# Shaping a minibinder against a MarR family regulator

The target was a DNA-binding MarR family transcriptional regulator from Actinomycetes, possibly one domain of it, and the binder had 67 residues.

Target sequence: MSTDPSAVFRRYLSALVLHSLASAEAAGLNATDYFVLNLLDLTGPLTSGELARWTGLSTGATTRMIDRLEQRGHVRRGYDPNDRRKVVVELGKPPKNVDKAVAGARRRIGAVIAEYSESEQATLFRYFAQAADAYQASTEELIERRTSMS

Starting binder sequence: SFQEEYNYLLSLFNPSEQKDIKKDVSSFIKRYKKMYGDDDDEDDKRFFARQILRYMRALYIFKLILQ

Here is the predicted structure of the unmutated complex.
């Protein structure tokens, strides 16, 4: 295995992309629908407008995506109690085969983490937490800059 | 277009990196087509294409961070 940091990062991202596609297939979902369910799991409920922004889908495509997930019971539509004009989408029933799809990765990644000392694990997870915050702040800055320039 | 942005992002890498990225992208597309074929609607296909571009942008940003 190459120790070049760029090559290591490329292999890591590539593995994540391929595993996500395989997981979506195992769940019986297309890539868009699988992404949306994971997003809702991470963030909690989102408006249809927020979903369109995260996915890059048009308003119509977003509605069709919500409809097919709702039809399968994987999401529910509700309304913002402070603004009944806003449709809020939240998780419903999980896809049946998701646990099987991720169980192997969970076990294998757990074994990799276990090879590190407690101190090394703490450092690793601190990096991920700090990087996530930094990426979110950078994203918000980019969105604000684009909005102010339009 | 996807093709224009793909070509631009690819051009930011050296020839060896380009070969590796093309191999990865080919694997992503092959996996996607095997799973969904031509049955996905055009908006869902565009979403997938955007994920490819995000993969490439993430690689480029990481490369710049290491310089």
């Amino acid at each position: 295995m190459s120790t070049d940091p760029s090559a290591v990062f490329r292999r890591y991202l590539s593995a994540l992309v391929l595993h996500s596609l395989a997981s979506a297939e195992a769940a019986g979902l297309n890539a868009t629908d699988y992404f949306v369910l994971n997003l809702l799991d991470l963030t909690g409920p989102l408006t249809s407008g927020e979903l369109a922004r995260w996915t890059g889908l048009s308003t119509g495509a977003t509605t069709r995506m919500i409809d097919r997930l709702e039809q399968r019971g994987h999401v529910r539509r509700g309304y913002d109690p402070n603004d009944r004009r806003k449709v809020v989408v939240e998780l419903g029933k999980p896809p049946k085969n998701v646990d099987k799809a991720v169980a192997g990765a969970r076990r294998r990644i757990g074994a990799v983490i276990a090879e590190y000392s407690e101190s090394e694990q703490a450092t690793l997870f601190r990096y991920f937490a700090q990087a996530a915050d930094a990426y979110q702040a950078s994203t918000e800055e980019l969105i604000e800059r684009r909005t102010s320039m339009s | 277009s996807f093709q224009e942005e793909y070509n631009y992002l690819l051009s930011l890498f050296n020839p060896s990196e380009q070969k590796d990225i093309k191999k990865d992208v080919s694997s992503f597309i092959k996996r996607y087509k095997k799973m969904y074929g031509d049955d996905d609607d055009e908006d869902d296909k565009r979403f997938f294409a955007r994920q490819i571009l995000r993969y490439m942008r993430a690689l480029y940003i990481f490369k710049l961070i290491l310089q």

The binder met the target mainly through its second and third helices. They covered a largely nonpolar helical stretch of the target, running from Pro5 past Arg10 to Leu21, and reached a polar patch around target Asn30, Thr32 and Arg64. All structures and outcomes here were computed, and only experiments could confirm any effect on binding.

Each variant was built from and compared with the parent sequence, meaning the best design up to that point. Changes always refer to binder residues.

## The polar patch and helix 2

The first change was Asp44→Glu, in helix 3. The aspartate hydrogen-bonded to target Asn30 and Thr32 and formed a salt bridge with Arg68. The variant was about level with the parent sequence and was not kept. Glutamate preserved these interactions but came near the target's negatively charged Asp33, so its extra reach seemed to offer no net benefit.

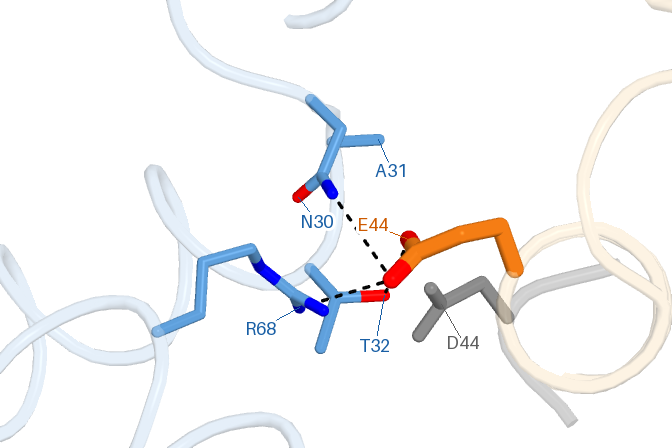
Asp44→Glu beside target Asn30, Ala31, Thr32 and Arg68, with the old side chain gray, the new one orange and target residues blue. Only one of the repeated predictions is pictured each time, with dashes for its possible hydrogen bonds; only those that persist from model to model count as bonds in the text.

Met35→Leu altered a helix 2 residue that rested against target Leu21 and Glu25. By the score this variant was superior, and it became the parent sequence. Leucine kept both contacts, while binder Tyr36 gained a hydrogen bond to the backbone of target Glu25. A less flexible nonpolar side chain may have seated this end of the helix better.

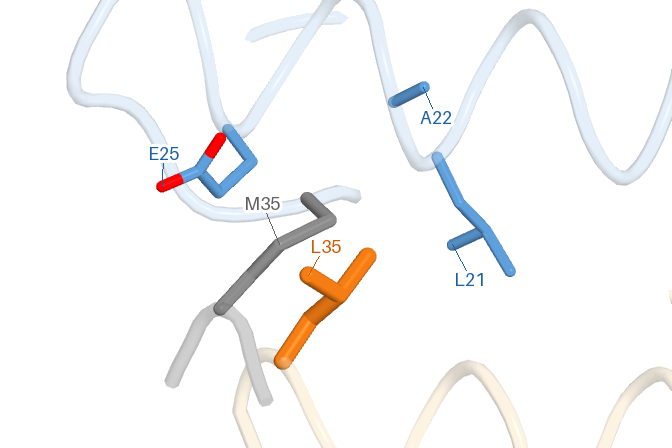
Met35→Leu with target Leu21, Ala22 and Glu25.

Earlier in helix 2, Asp24→Leu replaced a salt-bridge partner of target Arg10. The result was superior and was carried forward. Leucine lay against Arg10, whose side chain offers a hydrocarbon stem as well as a charge. Farther away, binder Asp41 gained a hydrogen bond to target Asn30, and Asp44 traded its Asn30 and Arg68 bonds for one to the Ala31 backbone. Either the local contact or this rearrangement could have helped.

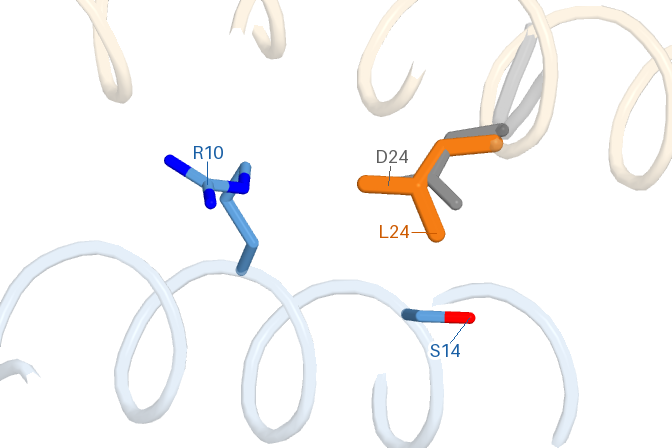
Asp24→Leu near target Arg10 and Ser14.

## Along helix 3

Phe48→Arg + Arg57→Leu + Phe62→Thr changed three places at once. Phe48 had touched target Leu21, Arg57 had touched Leu142, and Phe62 had covered Pro5, Ser6 and Phe9. This variant proved far inferior and was dropped. Its position on the target could not be predicted reliably. Losing two aromatic rings was a plausible cause, though the changes could not be judged separately.

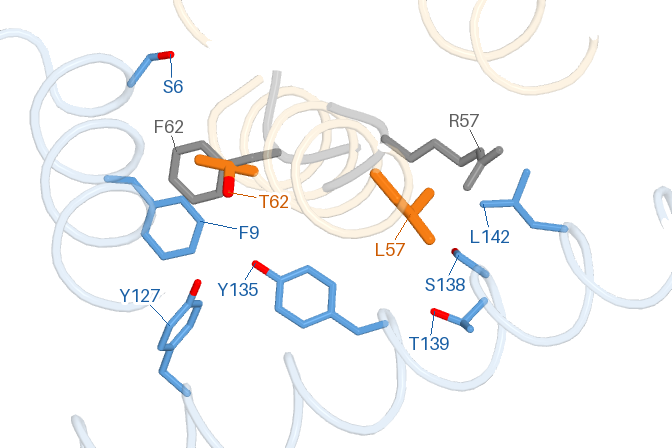
Phe62→Thr and Arg57→Leu among target residues including Ser6, Phe9, Tyr135 and Leu142.

Gln51→Met replaced a residue that only grazed target Phe35. The score was essentially unchanged, so the parent sequence stayed. Methionine brushed target Val17 instead, while binder Tyr55 lost its contact with that valine. Small gains elsewhere may have offset the loss.

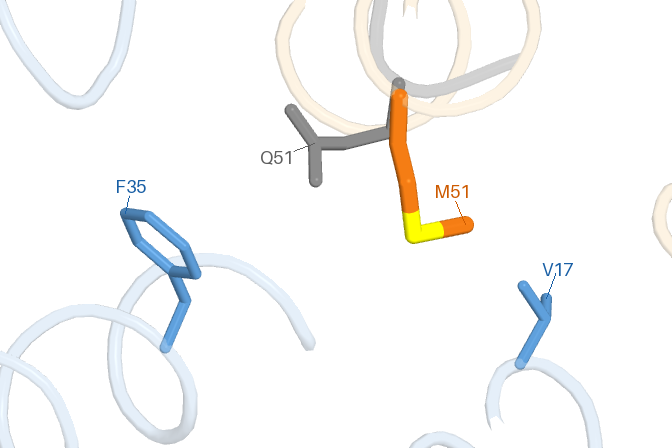
Gln51→Met with target Val17 and Phe35.

## Facing the target's nonpolar surface

In helix 2, Phe28→Thr exchanged a ring that lay across target Ser14, Val17 and Leu18. The variant was inferior by a wide margin and was set aside. Threonine made only glancing contact with target Val17, Leu18 and Leu21. It was probably too small and polar to cover the surface that phenylalanine had buried.

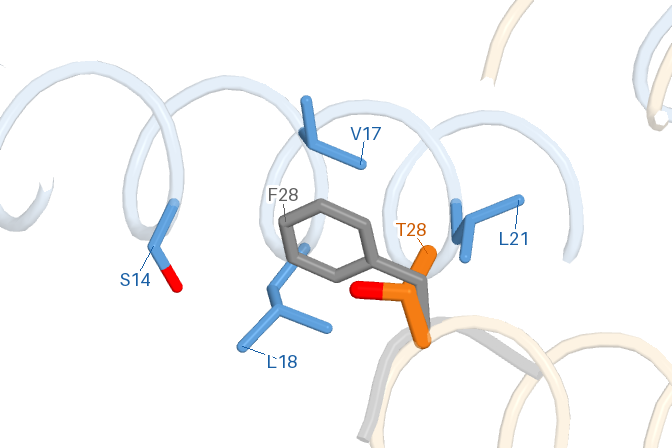
Phe28→Thr opposite target Ser14, Val17, Leu18 and Leu21.

Ala58→Ile enlarged a helix 3 residue that sat against target Tyr135 and hydrogen-bonded to it through the backbone. Its score was far inferior, leaving the parent sequence in place. Isoleucine reached target Phe9 as well as Tyr135, but the hydrogen bond disappeared. The branched side chain may have held the helix away from a close-fitting surface, outweighing the added contact.

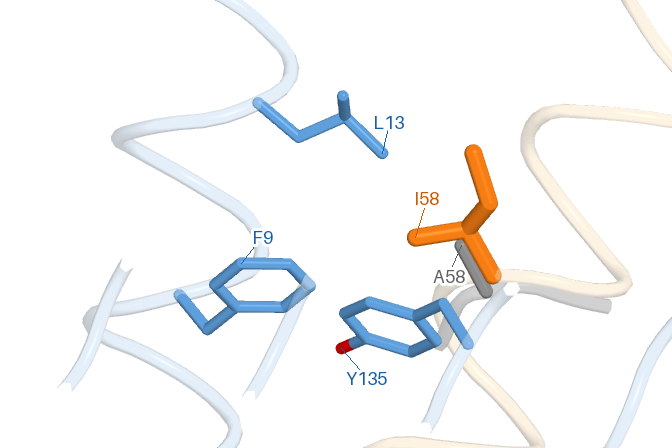
Ala58→Ile beside target Phe9, Leu13 and Tyr135.

## Around the Asn30 loop

Tyr36→Asn shortened a helix 2 residue that hydrogen-bonded to the backbone of target Glu25 and Leu29 and leaned on Leu29 and Asn30. This variant was far inferior and was discarded. Asparagine merely skimmed target Asn30 and Ala31, and binder Asp41 and Asp44 lost their bonds to Asn30 and the Ala31 backbone, respectively. Although asparagine can form hydrogen bonds, it apparently lacked the reach and flat surface needed here.

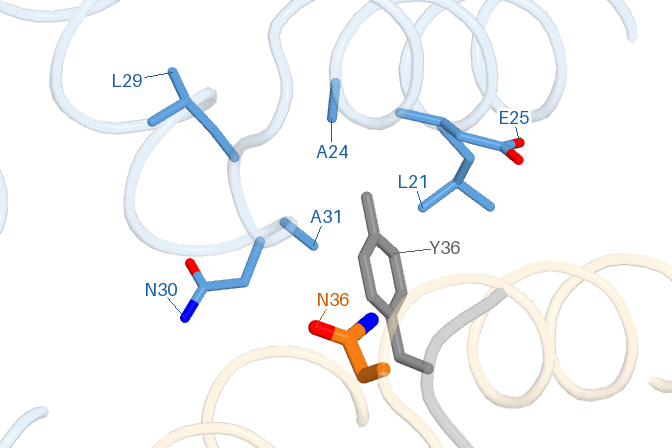
Tyr36→Asn near target Glu25, Leu29, Asn30 and Ala31.

Asp44→Arg reversed a charge. In this parent sequence, the aspartate nestled against target Asn30 and Ala31, hydrogen-bonding to Thr32 and to the backbone of Ala31 and Thr32. A far inferior score ruled the variant out, and no dependable binding arrangement emerged. Backbone NH groups are natural partners for a carboxylate, which could explain why glutamate had been tolerated and a long, positive donor was not.

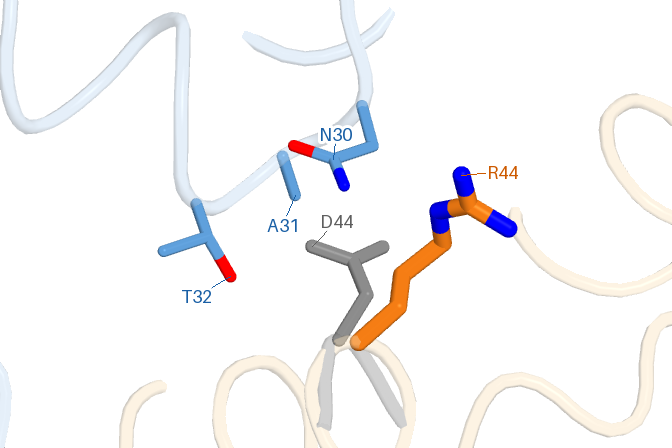
Asp44→Arg laid onto the parent sequence's pose, beside target Asn30, Ala31 and Thr32.

## The middle of helices 2 and 3

Ser27→Ala + Arg50→Glu + Gln51→His involved residues with little direct contact. Ser27 grazed target Leu18, Arg50 lay near the like-charged target Arg146, and Gln51 brushed Phe35. The combination came out far inferior and was not retained. Ala27 and Glu50 found no lasting partners, His51 only skimmed target Val17, and binder Asp20 and Leu24 lost their close fit against Arg10. Any relief of charge repulsion was evidently insufficient, but no single change could be blamed.

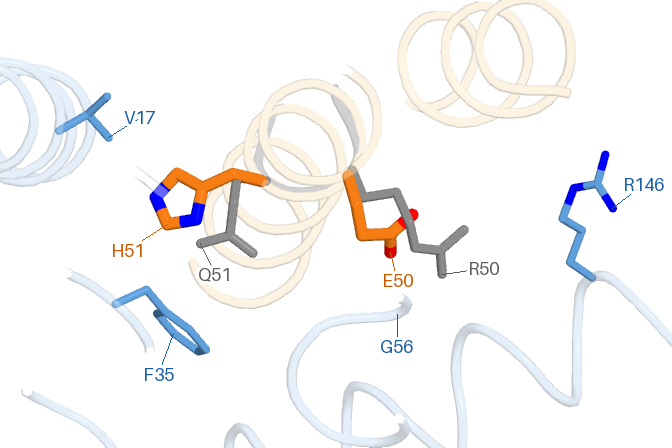
Arg50→Glu and Gln51→His with target Val17, Phe35, Gly56 and Arg146.

Phe48→Met swapped the helix 3 ring touching target Leu21 for a flexible nonpolar chain. By the score the variant was far inferior, and it was abandoned. As with the earlier variant containing Arg48, the complex could not be modelled with confidence. Nonpolar character alone seemed inadequate; the ring's shape may have supported both the interface and the binder's own fold.

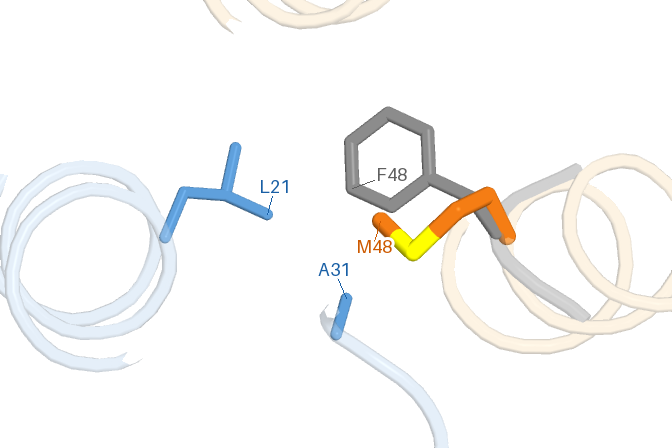
Phe48→Met near target Leu21 and Ala31.

Arg31→Ile + Arg54→Ser + Arg57→Val removed three positive charges. Arg31 rested on target Leu18 and Leu21, Arg54 hydrogen-bonded to the Trp54 backbone of the target, and Arg57 touched Leu142. The variant was inferior and was passed over. Ile31 kept only the Leu18 contact, while Ser54 made faint contact with target Thr139, and Val57 with Ser138 and Leu142. The shorter side chains probably covered less surface, though their individual effects were unresolved.

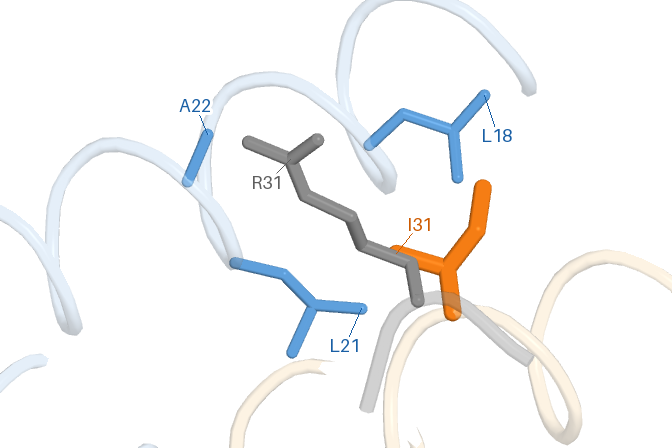
Arg31→Ile opposite target Leu18, Leu21 and Ala22.

Gln51→Leu revisited the glutamine at the edge of target Phe35. It scored on a par with the parent sequence, which was retained. Like methionine, leucine just reached target Val17 while binder Tyr55 lost that contact; binder Leu59 also left target Leu13. A nonpolar residue at position 51 seemed to add little by itself.

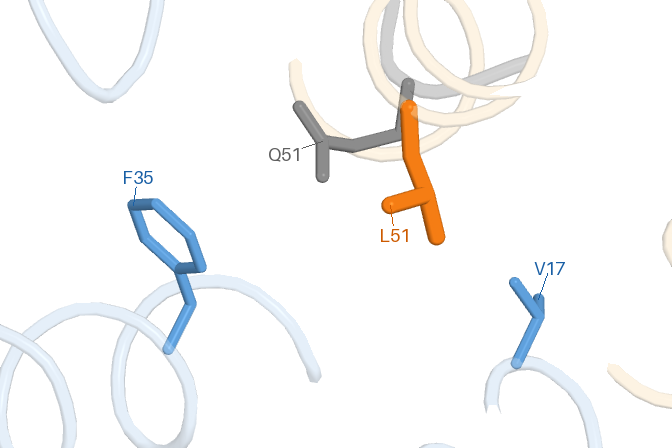
Gln51→Leu with target Val17 and Phe35.

Arg54→Ile removed the hydrogen bond to the backbone of target Trp54. The score hardly moved, and the change was not adopted. Isoleucine had no consistent target partner, but binder Tyr32 gained contact with target Leu21, and binder Arg50 with Thr55. The hydrogen bond appeared dispensable, suggesting that its loss alone had not caused the three-arginine result.

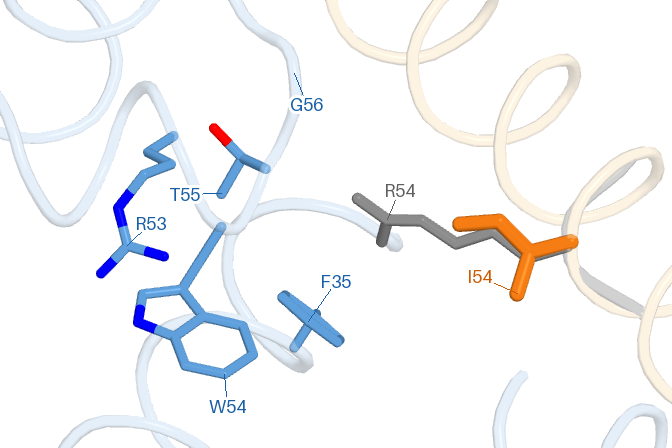
Arg54→Ile near target Phe35, Arg53, Trp54, Thr55 and Gly56.

## The two ends of the site

Tyr32→Phe + Asp43→Glu + Leu59→Arg spanned the interface. Tyr32 lightly contacted target Leu21 and Ala31, Asp43 touched Ala61 and paired with Arg64, and Leu59 fitted against Phe9, Arg10 and Leu13. The variant was rejected as far inferior, with no trustworthy placement on the target. Arg59 was the likeliest suspect, bringing positive charge to a nonpolar patch beside target Arg10, but it was never tested alone.

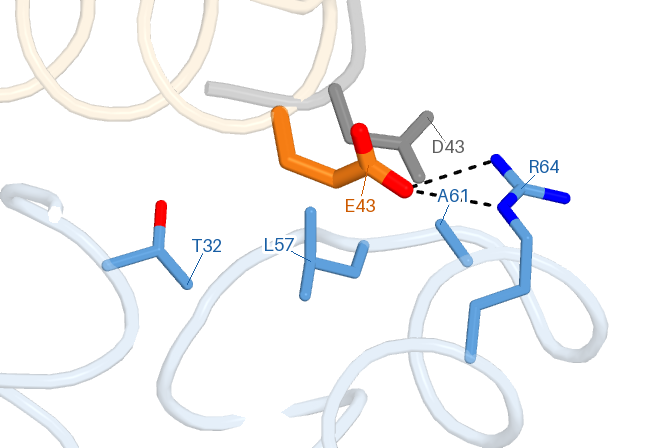
Asp43→Glu with target Thr32, Leu57, Ala61 and Arg64.

Leu24→Asp + Ile29→Leu + Gln51→Met combined a reversal with two other changes. Leu24 lay against target Arg10, Ile29 had no regular target contact, and Gln51 grazed Phe35. This variant was superior by the score and became the parent sequence. Asp24 both touched Arg10 and restored the salt bridge, Leu29 stayed out of contact, and Met51 brushed target Ser20. Binder Tyr32 gained contact with target Leu21, and Phe48 with Val17, which Tyr55 lost. Since Leu24 had earlier outscored aspartate and Met51 alone had been neutral, the benefit may have depended on the combination or on Leu29, which was never isolated.

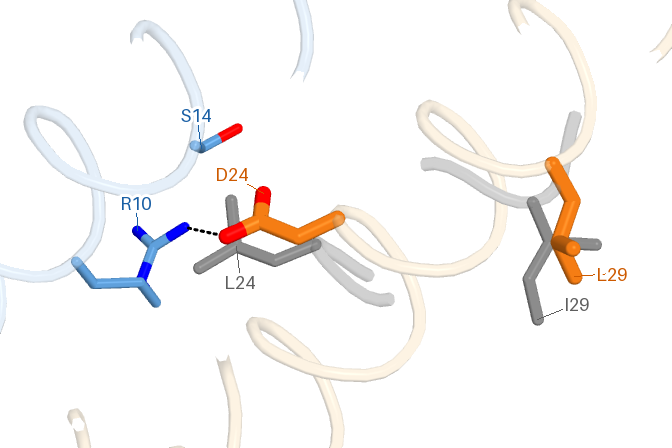
Leu24→Asp and Ile29→Leu, shown with target Arg10 and Ser14.

Asp44→His replaced the carboxylate bonded to target Thr32 and the Ala31 and Thr32 backbone. The outcome was far inferior, so aspartate stayed. Histidine still touched target Asn30 and Ala31 and kept the Ala31 hydrogen bond, but lost both bonds to Thr32. Binder Tyr36 also lost its hold on target Glu25. Together with the glutamate and arginine results, this pointed to a preference for an acidic group.

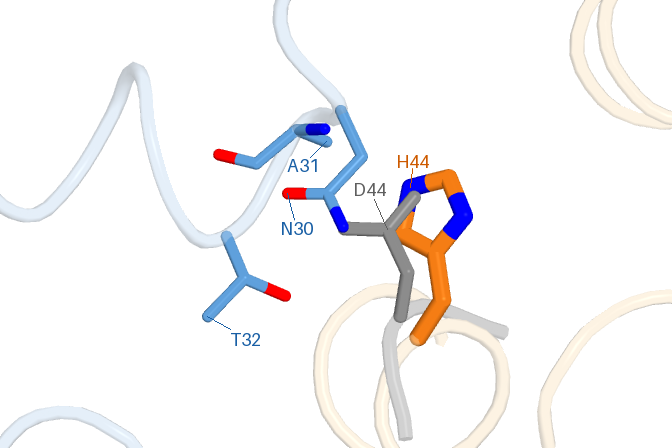
Asp44→His beside target Asn30, Ala31 and Thr32.

## The complete interface

The best design overall carried Ile29→Leu + Met35→Leu + Gln51→Met, with position 24 back at aspartate. It was far superior to the start by the score, and its interface was predicted with confidence.

Final binder sequence: SFQEEYNYLLSLFNPSEQKDIKKDVSSFLKRYKKLYGDDDDEDDKRFFARMILRYMRALYIFKLILQ

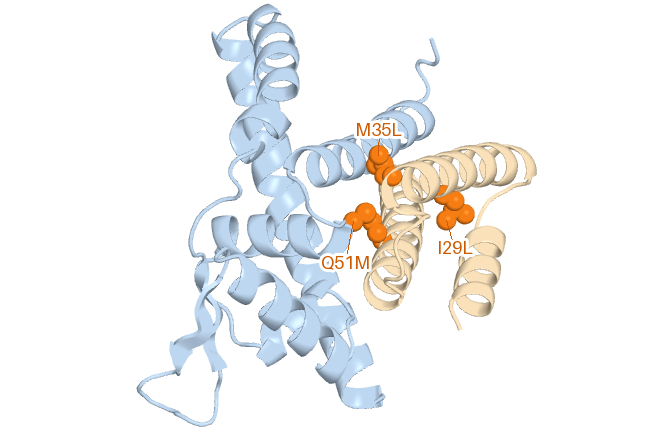
The final complex, with the target pale blue, the binder pale orange and side chains that differ from the start as orange spheres.

Against this target, the predictions favor aromatic rings at binder positions 28 and 48, covering target Val17, Leu18 and Leu21, with leucine at 35 beside Leu21 and Glu25. Near the target's Asn30 loop, they favor tyrosine at 36 to reach the backbone and an acidic residue at 44 to bond with Thr32. At 58, alanine is preferred to isoleucine against target Tyr135.

Binder Leu59 and Phe62 cover the surface around target Phe9, and Asp43 pairs with Arg64, but these were changed only in combinations. Phe47, lying over target Ala31, Thr32, Phe35 and Thr55, was never changed. Positions 51 and 54 appear more tolerant, and either aspartate or leucine at 24 can suit target Arg10, depending on context.

The predictions argue against replacing the rings at 28, 36 and 48 with smaller or more flexible side chains, adding bulk at 58, or giving up the carboxylate at 44.